# Exploring a minibinder's interface with an archaeal LTD protein

Our target is an LTD domain-containing protein from Nitrososphaerota, and our binder is a 92-residue minibinder. All structures and binding effects here come from computation rather than experiment.

Target sequence: MVAQMRHLRSYTIVSFLILILIGQTYSALGQAAPIANHVVINEADINPVGDDTKYPIDWVELYNPTASPVNVGGWTIGATTGLRQTYTMPSGTMLQSKQFLLVTYGPLWFPHAGAVIQLKSTSNTIIDQTPSLSDLQGGGGSWQRLDRWL

Starting binder: MAWLRRYRRSAGPEMNLEGRAFRQLDDGVWAQASYDPANRVYPVDVYEVVDGELVLRMIIPFDEDELADVPEEERLRAALDRAEEIFERLSR

Folding the sequences together gives this model.
């Protein structure tokens, strides 16, 4: 349906004002893009149940929302704070369009208070990061990225 | 982690091929253990078979130090055993 601007000039003025208001509202909401154009950190658990087992199982889930495969080999995942280990993706790791990839790592991959997890390219450019995360109790909950426009 | 639901199998065929070990973790789910000398880790890559293709779903790496007490010739099997435990835990 193509916009029919035959209706009275008051409709044209109202349509223009609506577009301005939508533009202002969209600018206020426009920082929340509906679909990212890069690989994202989709979900993470910095203190999963069973941290006191013999195998640390902190994990991060990556997602490629784009239409093209992405080579994530050599990219790193790590916290910005503390003396924590950084994981480097093996050379040749490909994340296909719409593919999820779960990565576990340890020991002490993330701090349990104030963790900001960063995904960085081979050039050390931040591709994505989480807000500051805390899970001092080690409950079964994880952090999830919300795709606000789906 | 939606693809992990309803997988609750712990044992299946195991193969060893030129520095890699393979184990079926569940119907249509395979693990490959290898050694990555550049990072000094034993990654266990978990694949799902989707329409006849292997899709990488999970990487469960073990630092070389985590397996230091395991004889070198047994480390790939140990990595598969530990990764299977993690896979089963996350599949609940």
């Amino acid at each position: 349906m193509v916009a029919q601007m035959r209706h009275l000039r008051s409709y044209t003025i109202v349509s223009f004002l609506i577009l301005i208001l939508i533009g202002q509202t969209y600018s206020a909401l426009g920082q929340a893009a509906p679909i990212a154009n890069h690989v994202v950190i989709n979900e993470a658990d910095i203190n999963p149940v069973g941290d006191d087992t013999k195998y640390p199982i902190d994990w991060v889930e990556l997602y490629n929302p784009t239409a093209s495969p992405v080579n994530v080999g050599g990219w790193t995942i790590g916290a910005t704070t503390g003396l924590r280990q950084t994981y480097t993706m093996p050379s040749g790791t490909m994340l296909q369009s719409k593919q999820f990839l779960l990565v576990t790592y340890g020991p002490l991959w993330f701090p349990h208070a104030g963790a900001v997890i960063q995904l960085k390219s081979t050039s050390n450019t931040i591709i994505d990061q989480t807000p500051s995360l805390s899970d001092l109790q080690g409950g079964g909950g994880s952090w999830q990225r919300l795709d606000r426009w789906l | 982690m939606a693809w992990l639901r309803r997988y609750r199998r712990s044992a299946g065929p195991e193969m060893n091929l030129e520095g890699r070990a393979f184990r079926q973790l569940d119907d249509g789910v395979w693990a490959q253990a290898s050694y990555d000398p550049a990072n000094r880790v034993y990654p266990v890559d978990v694949y799902e078979v989707v329409d006849g293709e292997l899709v990488l779903r999970m990487i469960i790496p073990f630092d070389e130090d985590e397996l230091a007490d395991v004889p070198e010739e047994e480390r790939l099997r140990a990595a598969l055993d530990r990764a299977e435990e993690i896979f089963e835990r996350l599949s609940r």

The binder lays its fourth strand alongside a target strand, with Arg57 and Ile59 making backbone hydrogen bonds to target Leu102 and Thr104. Nearby, binder Leu56 rests on target Leu101, Pro61 sits against target Tyr87, Thr104 and Tyr105, and Asp63 hydrogen-bonds to target Gln85 and Tyr105. The binder's second helix reaches target Thr53 and Ile57.

Every mutation is in the binder, and each variant is compared with the baseline, the best design so far.

## 1. Positions 56 and 66

We begin with glutamate in place of Leu56, which touches target Leu101 and hydrogen-bonds through its backbone to target Gln99, and leucine in place of Glu66, a loop residue at the interface's edge. Our calculations indicate that the pair disfavors complex formation.

The binder shifts and the Gln99 bond disappears, although Leu66 gains contact with target Pro56 and Pro107. Charged glutamate is probably a poor neighbor for Leu101.

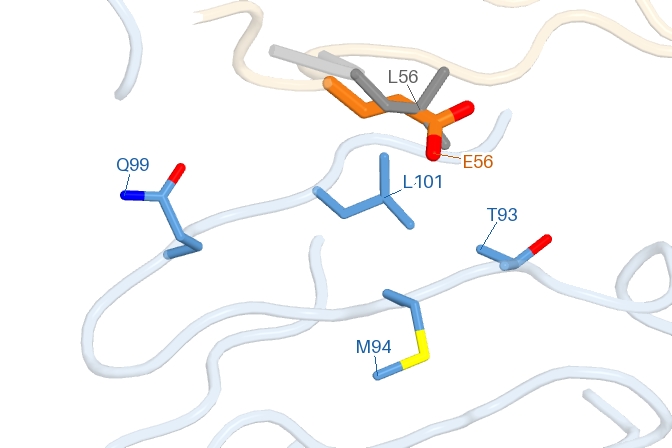
Glutamate in place of Leu56 near target Gln99 and Leu101, with the old side chain gray, the new one orange and target residues blue. Throughout, dashed lines are the polar contacts of just the one model drawn; a bond that most other predictions lack is treated as absent in the text.

## 2. Positions 39 and 89

This variant has arginine in place of Asn39, which lies against target Thr88, and tyrosine in place of Arg89, which hydrogen-bonds to target Thr53. Here's the takeaway: predicted binding improves, and this becomes the baseline.

Arg39 hydrogen-bonds to the backbone of target Met89, while Tyr89 settles against target Val49 and Ile57, a hydrophobic patch that plausibly suits a ring. Either mutation could explain the gain, which comes despite Ile60 and Pro61 easing away from target Thr104.

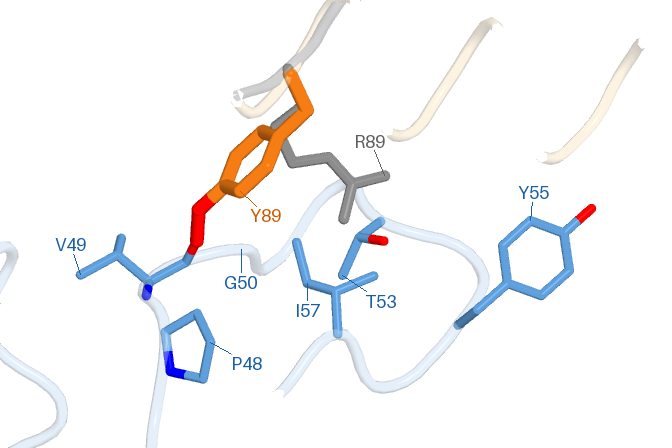
Tyrosine in place of Arg89 near target Val49, Thr53 and Ile57.

## 3. Positions 61 and 86

Next come histidine in place of Pro61, beside target Tyr87 and Tyr105, and tyrosine in place of Ile86, which meets target Tyr55 and Ile57. Computationally, this binder compares unfavorably with the baseline.

His61 adds hydrogen bonding to target Thr104, but Tyr86 leaves Ile57 and binder Asp63 loses target Tyr105. The larger rings may displace the binder from better contacts.

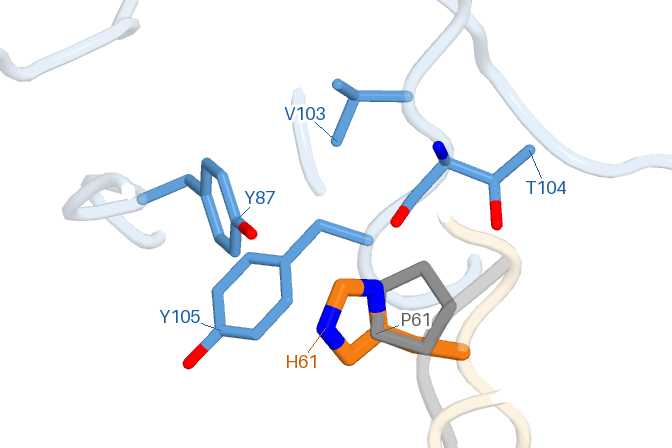
Histidine in place of Pro61 near target Tyr87, Thr104 and Tyr105.

## 4. Positions 58 and 59

We try phenylalanine in place of Met58, which covers target Leu102, and serine in place of Ile59, which touches target Leu101 and pairs with the target backbone. Predicted recognition of the target is far poorer than the baseline's.

No reliable complex emerges. Serine offers little hydrophobic surface and favors strands less than isoleucine does, though phenylalanine's bulk may also matter.

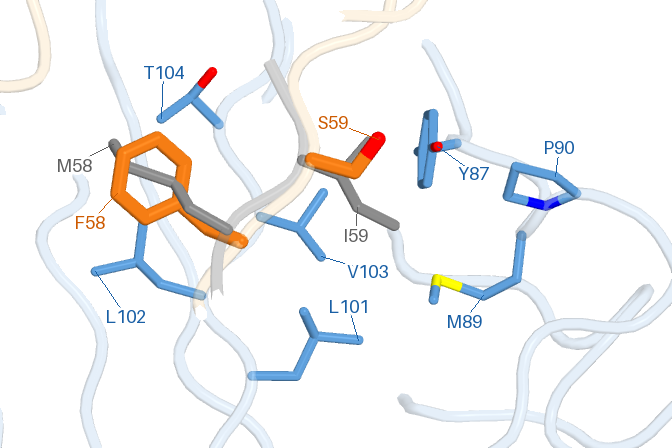
Phenylalanine and serine in place of Met58 and Ile59, overlaid on the baseline pose near target Leu101, Leu102 and Thr104.

## 5. Positions 60 and 92

Here we have alanine in place of Ile60, which grazes target Thr104, and tyrosine in place of Arg92, which has no lasting contact. With these mutations, modelled binding appears diminished.

Neither position changes its contacts, though the binder moves and its Leu90 reaches target Trp59 and Leu102. The contacts leave the loss unexplained.

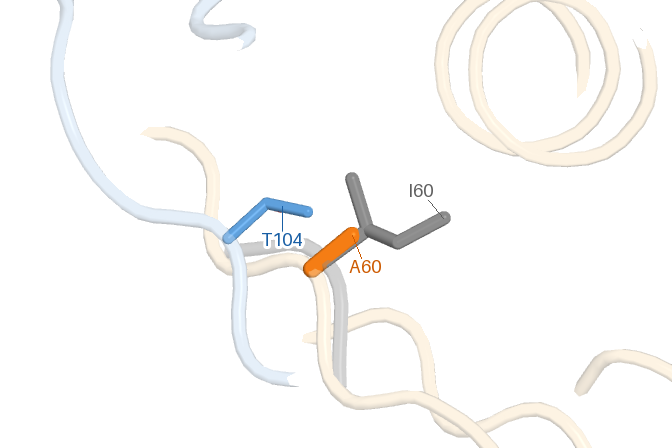
Alanine in place of Ile60 near target Thr104, with the old binder overlaid on the new pose.

## 6. Positions 55 and 66

Glutamine goes in place of both Val55, which brushes target Gln99, and Glu66, which brushes target Gly106 and Pro107. Given these mutations, the binder is expected to bind much worse.

Both glutamines remain peripheral, and binder Tyr89 even gains a hydrogen bond to the backbone of target Gly50. Contacts offer no clear reason, but valine may help hold the strand's shape.

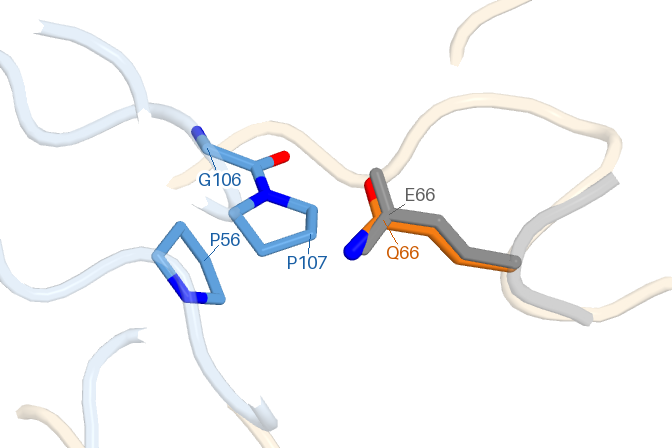
Glutamine in place of Glu66 near target Pro56, Gly106 and Pro107.

## 7. Positions 86 and 89

On the helix, we put valine in place of Ile86, which meets target Tyr55 and Ile57, and isoleucine in place of Tyr89, which meets target Val49 and Ile57. Our calculations indicate that this disfavors complex formation.

Val86 slides to target Pro56, and Ile89 trades Val49 for Tyr55. Smaller side chains seem to make the helix reseat, and new contacts elsewhere do not compensate.

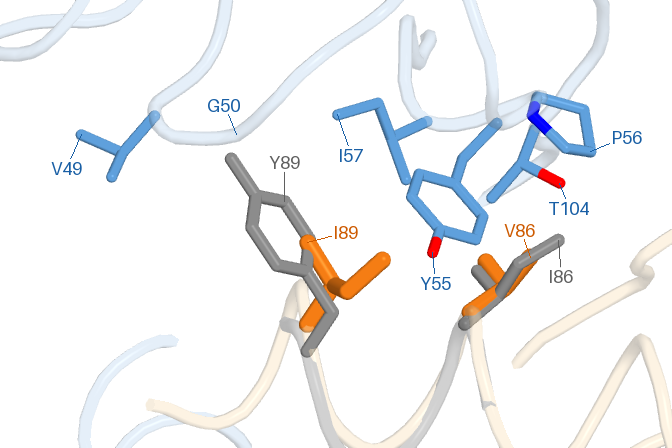
Valine and isoleucine in place of Ile86 and Tyr89 near target Val49, Tyr55 and Ile57, with the old binder overlaid on the new pose.

## 8. Positions 63 and 85

This variant carries tyrosine in place of Asp63, the hydrogen-bond partner of target Tyr105, and lysine in place of Glu85, which skims target Lys54 and Tyr55. The takeaway is that predicted binding deteriorates sharply.

Tyr63 and binder Pro61 both lose Tyr105, and Lys85 makes no stable contact. The missing hydrogen bond and repulsion from Lys54 are both plausible causes.

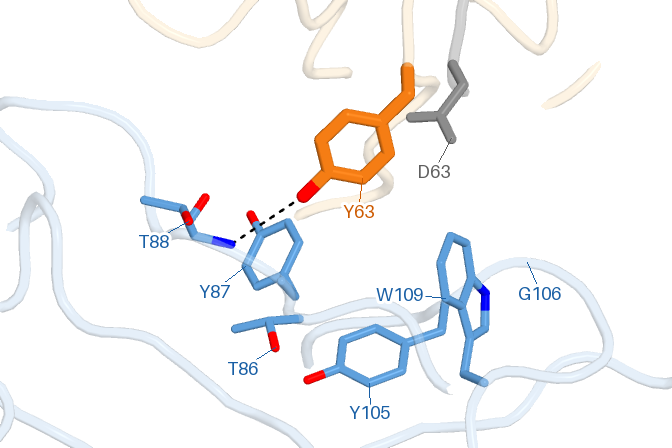
Tyrosine in place of Asp63 near target Tyr87 and Tyr105.

## 9. Positions 58 and 61

Now we test glutamine in place of Met58, over target Leu102, and tryptophan in place of Pro61, against target Tyr87 and Tyr105. Computationally, the result falls far below the baseline.

The binder finds no dependable placement. Glutamine puts a polar group by a leucine, and tryptophan may be too large for proline's niche.

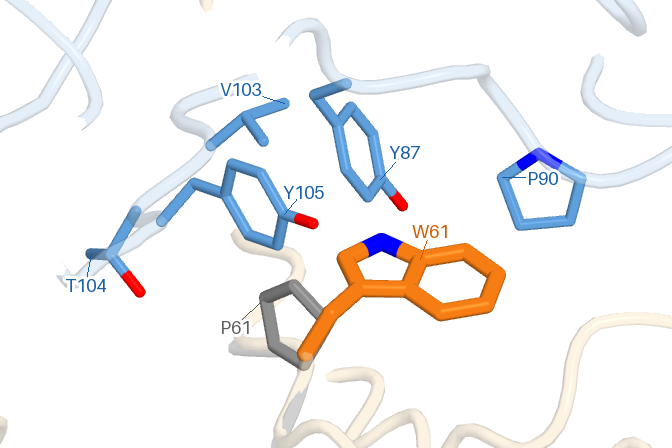
Tryptophan in place of Pro61, overlaid on the baseline pose near target Tyr87 and Tyr105.

## 10. Positions 58 and 63

The mutations are leucine in place of Met58, on target Leu102, and proline in place of Asp63, which bonds to target Tyr105. Predicted recognition is much poorer than the baseline's.

Both new residues still touch those partners, but proline cannot make aspartate's hydrogen bond. That is the visible loss, though leucine's branched shape could contribute.

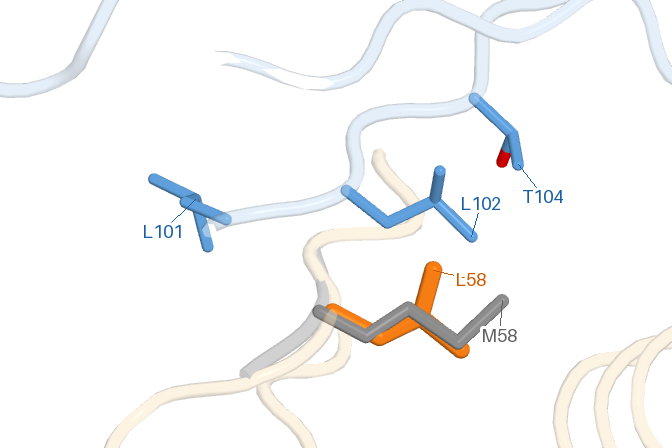
Leucine in place of Met58 near target Leu101, Leu102 and Thr104.

## 11. Positions 61 and 82

We put glycine in place of Pro61, beside target Tyr87 and Tyr105, and glutamine in place of Arg82, which leans on target Tyr55. In their presence, modelled binding appears greatly diminished.

Gly61 gains a backbone hydrogen bond to target Thr104 but loses the tyrosines, and Gln82 only grazes Tyr55. Contact with these rings seems worth more than extra backbone pairing.

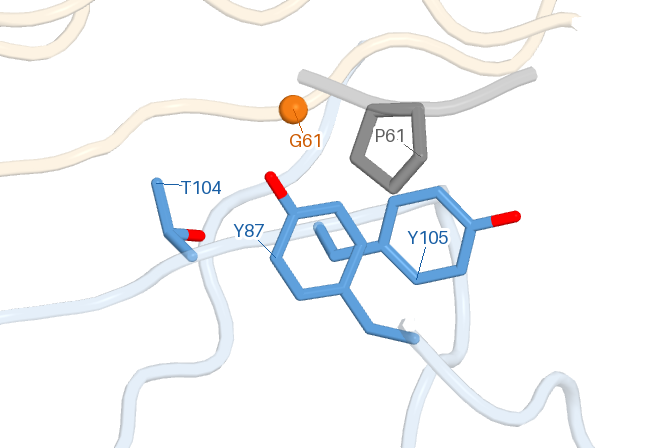
Glycine in place of Pro61 near target Tyr87, Thr104 and Tyr105.

## 12. Positions 56 and 85

Next are phenylalanine in place of Leu56, on target Leu101, and proline in place of Glu85, near target Lys54 and Tyr55. With these, the binder is expected to bind far worse.

Its position becomes uncertain. Proline can disrupt the helix and phenylalanine may crowd the strand, and we cannot separate the two.

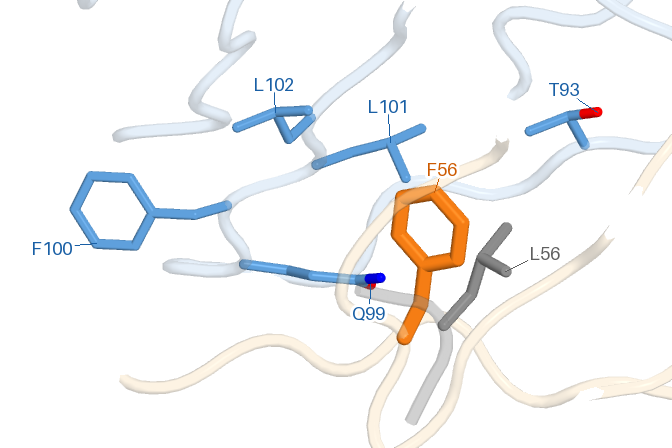
Phenylalanine in place of Leu56, overlaid on the baseline pose near target Gln99 and Leu101.

## 13. Positions 63 and 89

This variant combines proline in place of Asp63, partner of target Tyr105, with isoleucine in place of Tyr89, on target Val49 and Ile57. Our calculations indicate that it strongly disfavors complex formation.

Pro63 holds no consistent contact, and Ile89 merely brushes Val49. The strand and helix both seem to lose their grip.

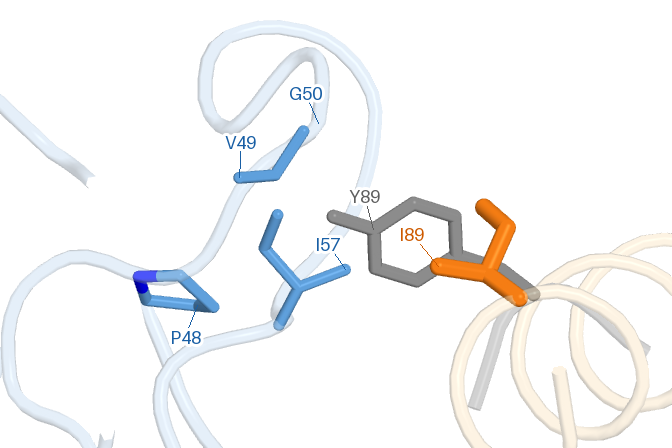
Isoleucine in place of Tyr89 near target Val49 and Ile57.

## 14. Positions 4 and 61

We try glutamine in place of Leu4, which has no regular target contact, and aspartate in place of Pro61, against target Tyr87 and Tyr105. The takeaway is a steep drop in predicted binding.

No convincing complex forms. A charge probably suits this aromatic niche poorly, though Gln4 could also unsettle the binder's first helix.

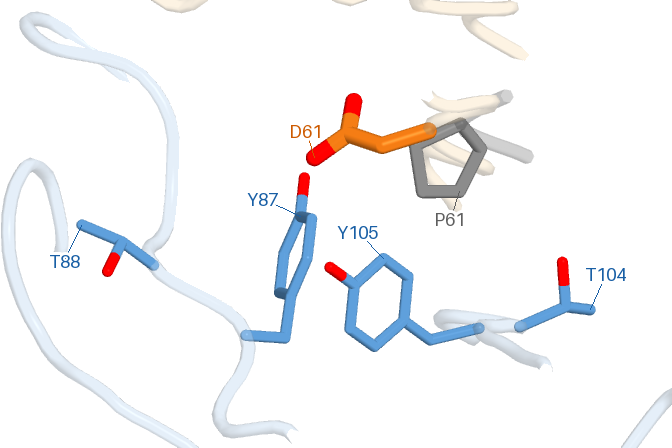
Aspartate in place of Pro61, overlaid on the baseline pose near target Tyr87 and Tyr105.

## 15. Positions 57 and 60

Here the strand takes histidine in place of Arg57, whose backbone pairs with target Leu102, and proline in place of Ile60, lightly touching target Thr104. Computationally, it compares very unfavorably with the baseline.

The binder cannot be placed reliably. Proline lacks a backbone NH and may distort the strand here, while histidine's share is unknown.

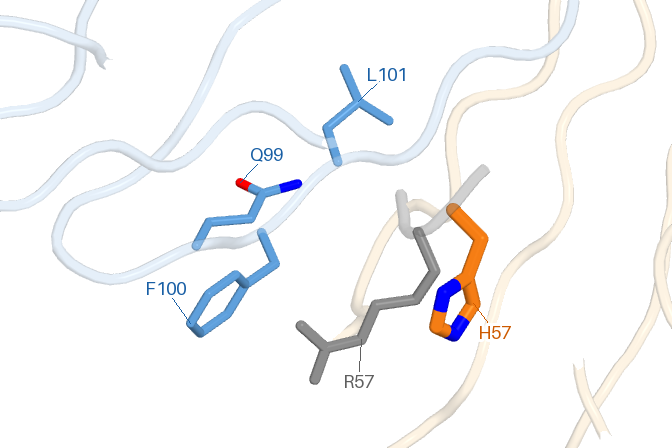
Histidine in place of Arg57, overlaid on the baseline pose near target Gln99, Phe100 and Leu101.

## 16. Positions 56 and 85

Glutamine goes in place of both Leu56, on target Leu101, and Glu85, near target Lys54. Predicted recognition is far poorer than the baseline's.

No trustworthy arrangement emerges. With glutamate, phenylalanine and glutamine all appearing in poorer variants, position 56 may need leucine's shape as well as its hydrophobicity.

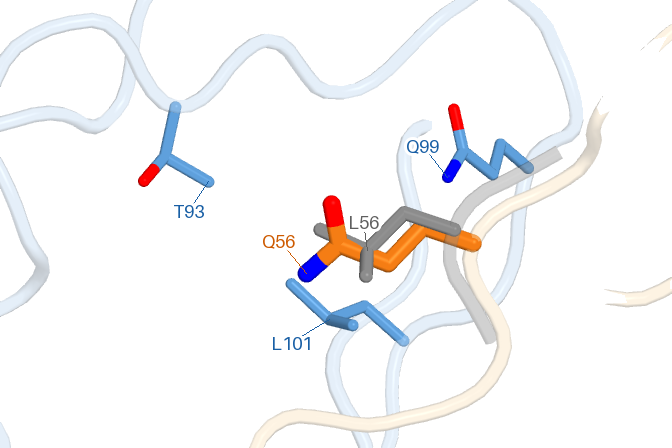
Glutamine in place of Leu56, overlaid on the baseline pose near target Gln99 and Leu101.

## 17. Positions 7 and 45

We test leucine in place of Tyr7, in the first helix, and glutamine in place of Asp45, in the third strand, neither of which keeps contact with the target. Modelled binding appears enhanced, making this the new baseline.

Leu7 stays clear and Gln45 just reaches target Pro90. Binder Pro43 also meets Pro90, and Pro61 regains target Thr104, so the benefit may be indirect.

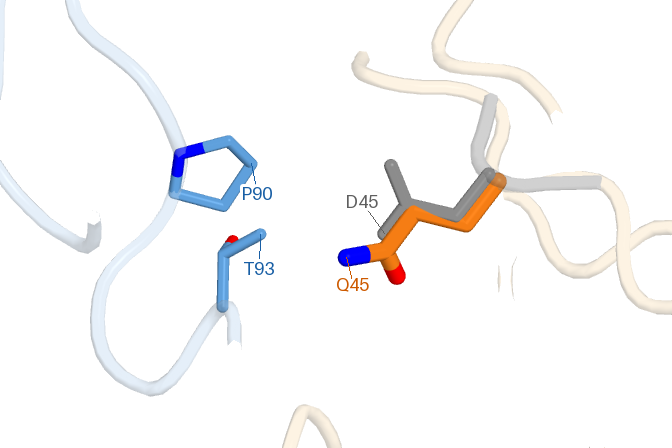
Glutamine in place of Asp45 near target Pro90 and Thr93, with the old binder overlaid on the new pose.

## 18. Positions 15 and 36

This variant has proline in place of Met15 and glutamate in place of Asp36, both loop residues without lasting target contacts. Given these, the binder is expected to bind better, and we keep both.

The longer Glu36 reaches target Pro90, while Pro15 makes no stable contact but might stiffen its loop. As the binder shifts, its Arg82 gains a hydrogen bond to target Tyr55 and its Glu85 loses one. Neither mutation can take sole credit.

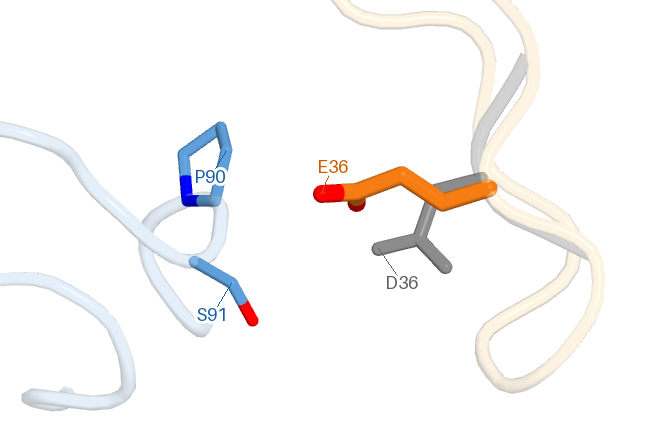
Glutamate in place of Asp36 near target Pro90 and Ser91.

## What this target wants

The best design is variant 18, which carries Leu7, Pro15, Glu36, Arg39, Gln45 and Tyr89. It is predicted to bind far better than the start, with a confidently modelled interface.

Final binder: MAWLRRLRRSAGPEPNLEGRAFRQLDDGVWAQASYEPARRVYPVQVYEVVDGELVLRMIIPFDEDELADVPEEERLRAALDRAEEIFEYLSR

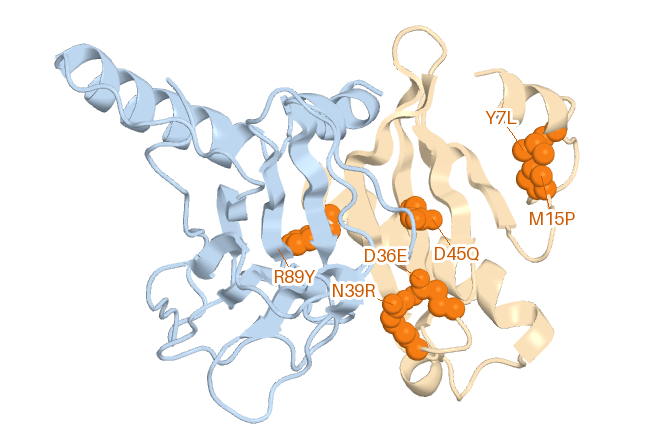
The final complex, with the target pale blue, the binder pale orange and side chains that differ from the start as orange spheres.

Mutations always came in pairs, so individual preferences are inferences. The predictions favor an intact binder strand paired with target Leu102 and Thr104, with hydrophobic Leu56, Met58 and Ile59 covering target Leu101 and Leu102. They favor compact Pro61 against target Tyr87 and Tyr105, and Asp63 hydrogen-bonding to Tyr105.

On the helix, they favor Ile86 against target Tyr55 and Ile57, a tyrosine at 89 by target Val49, Arg82 bonding to target Tyr55, and acidic Glu85 in a salt bridge with target Lys54. At the rim, binder Glu36 and Pro43 meet target Pro90, and Arg39 meets target Thr88.

The predictions argue against polar or bulkier replacements at binder positions 56, 58 and 59, replacing Val55, Pro61 or Asp63, shrinking the helix's contact residues, and adding proline at 60 or 85.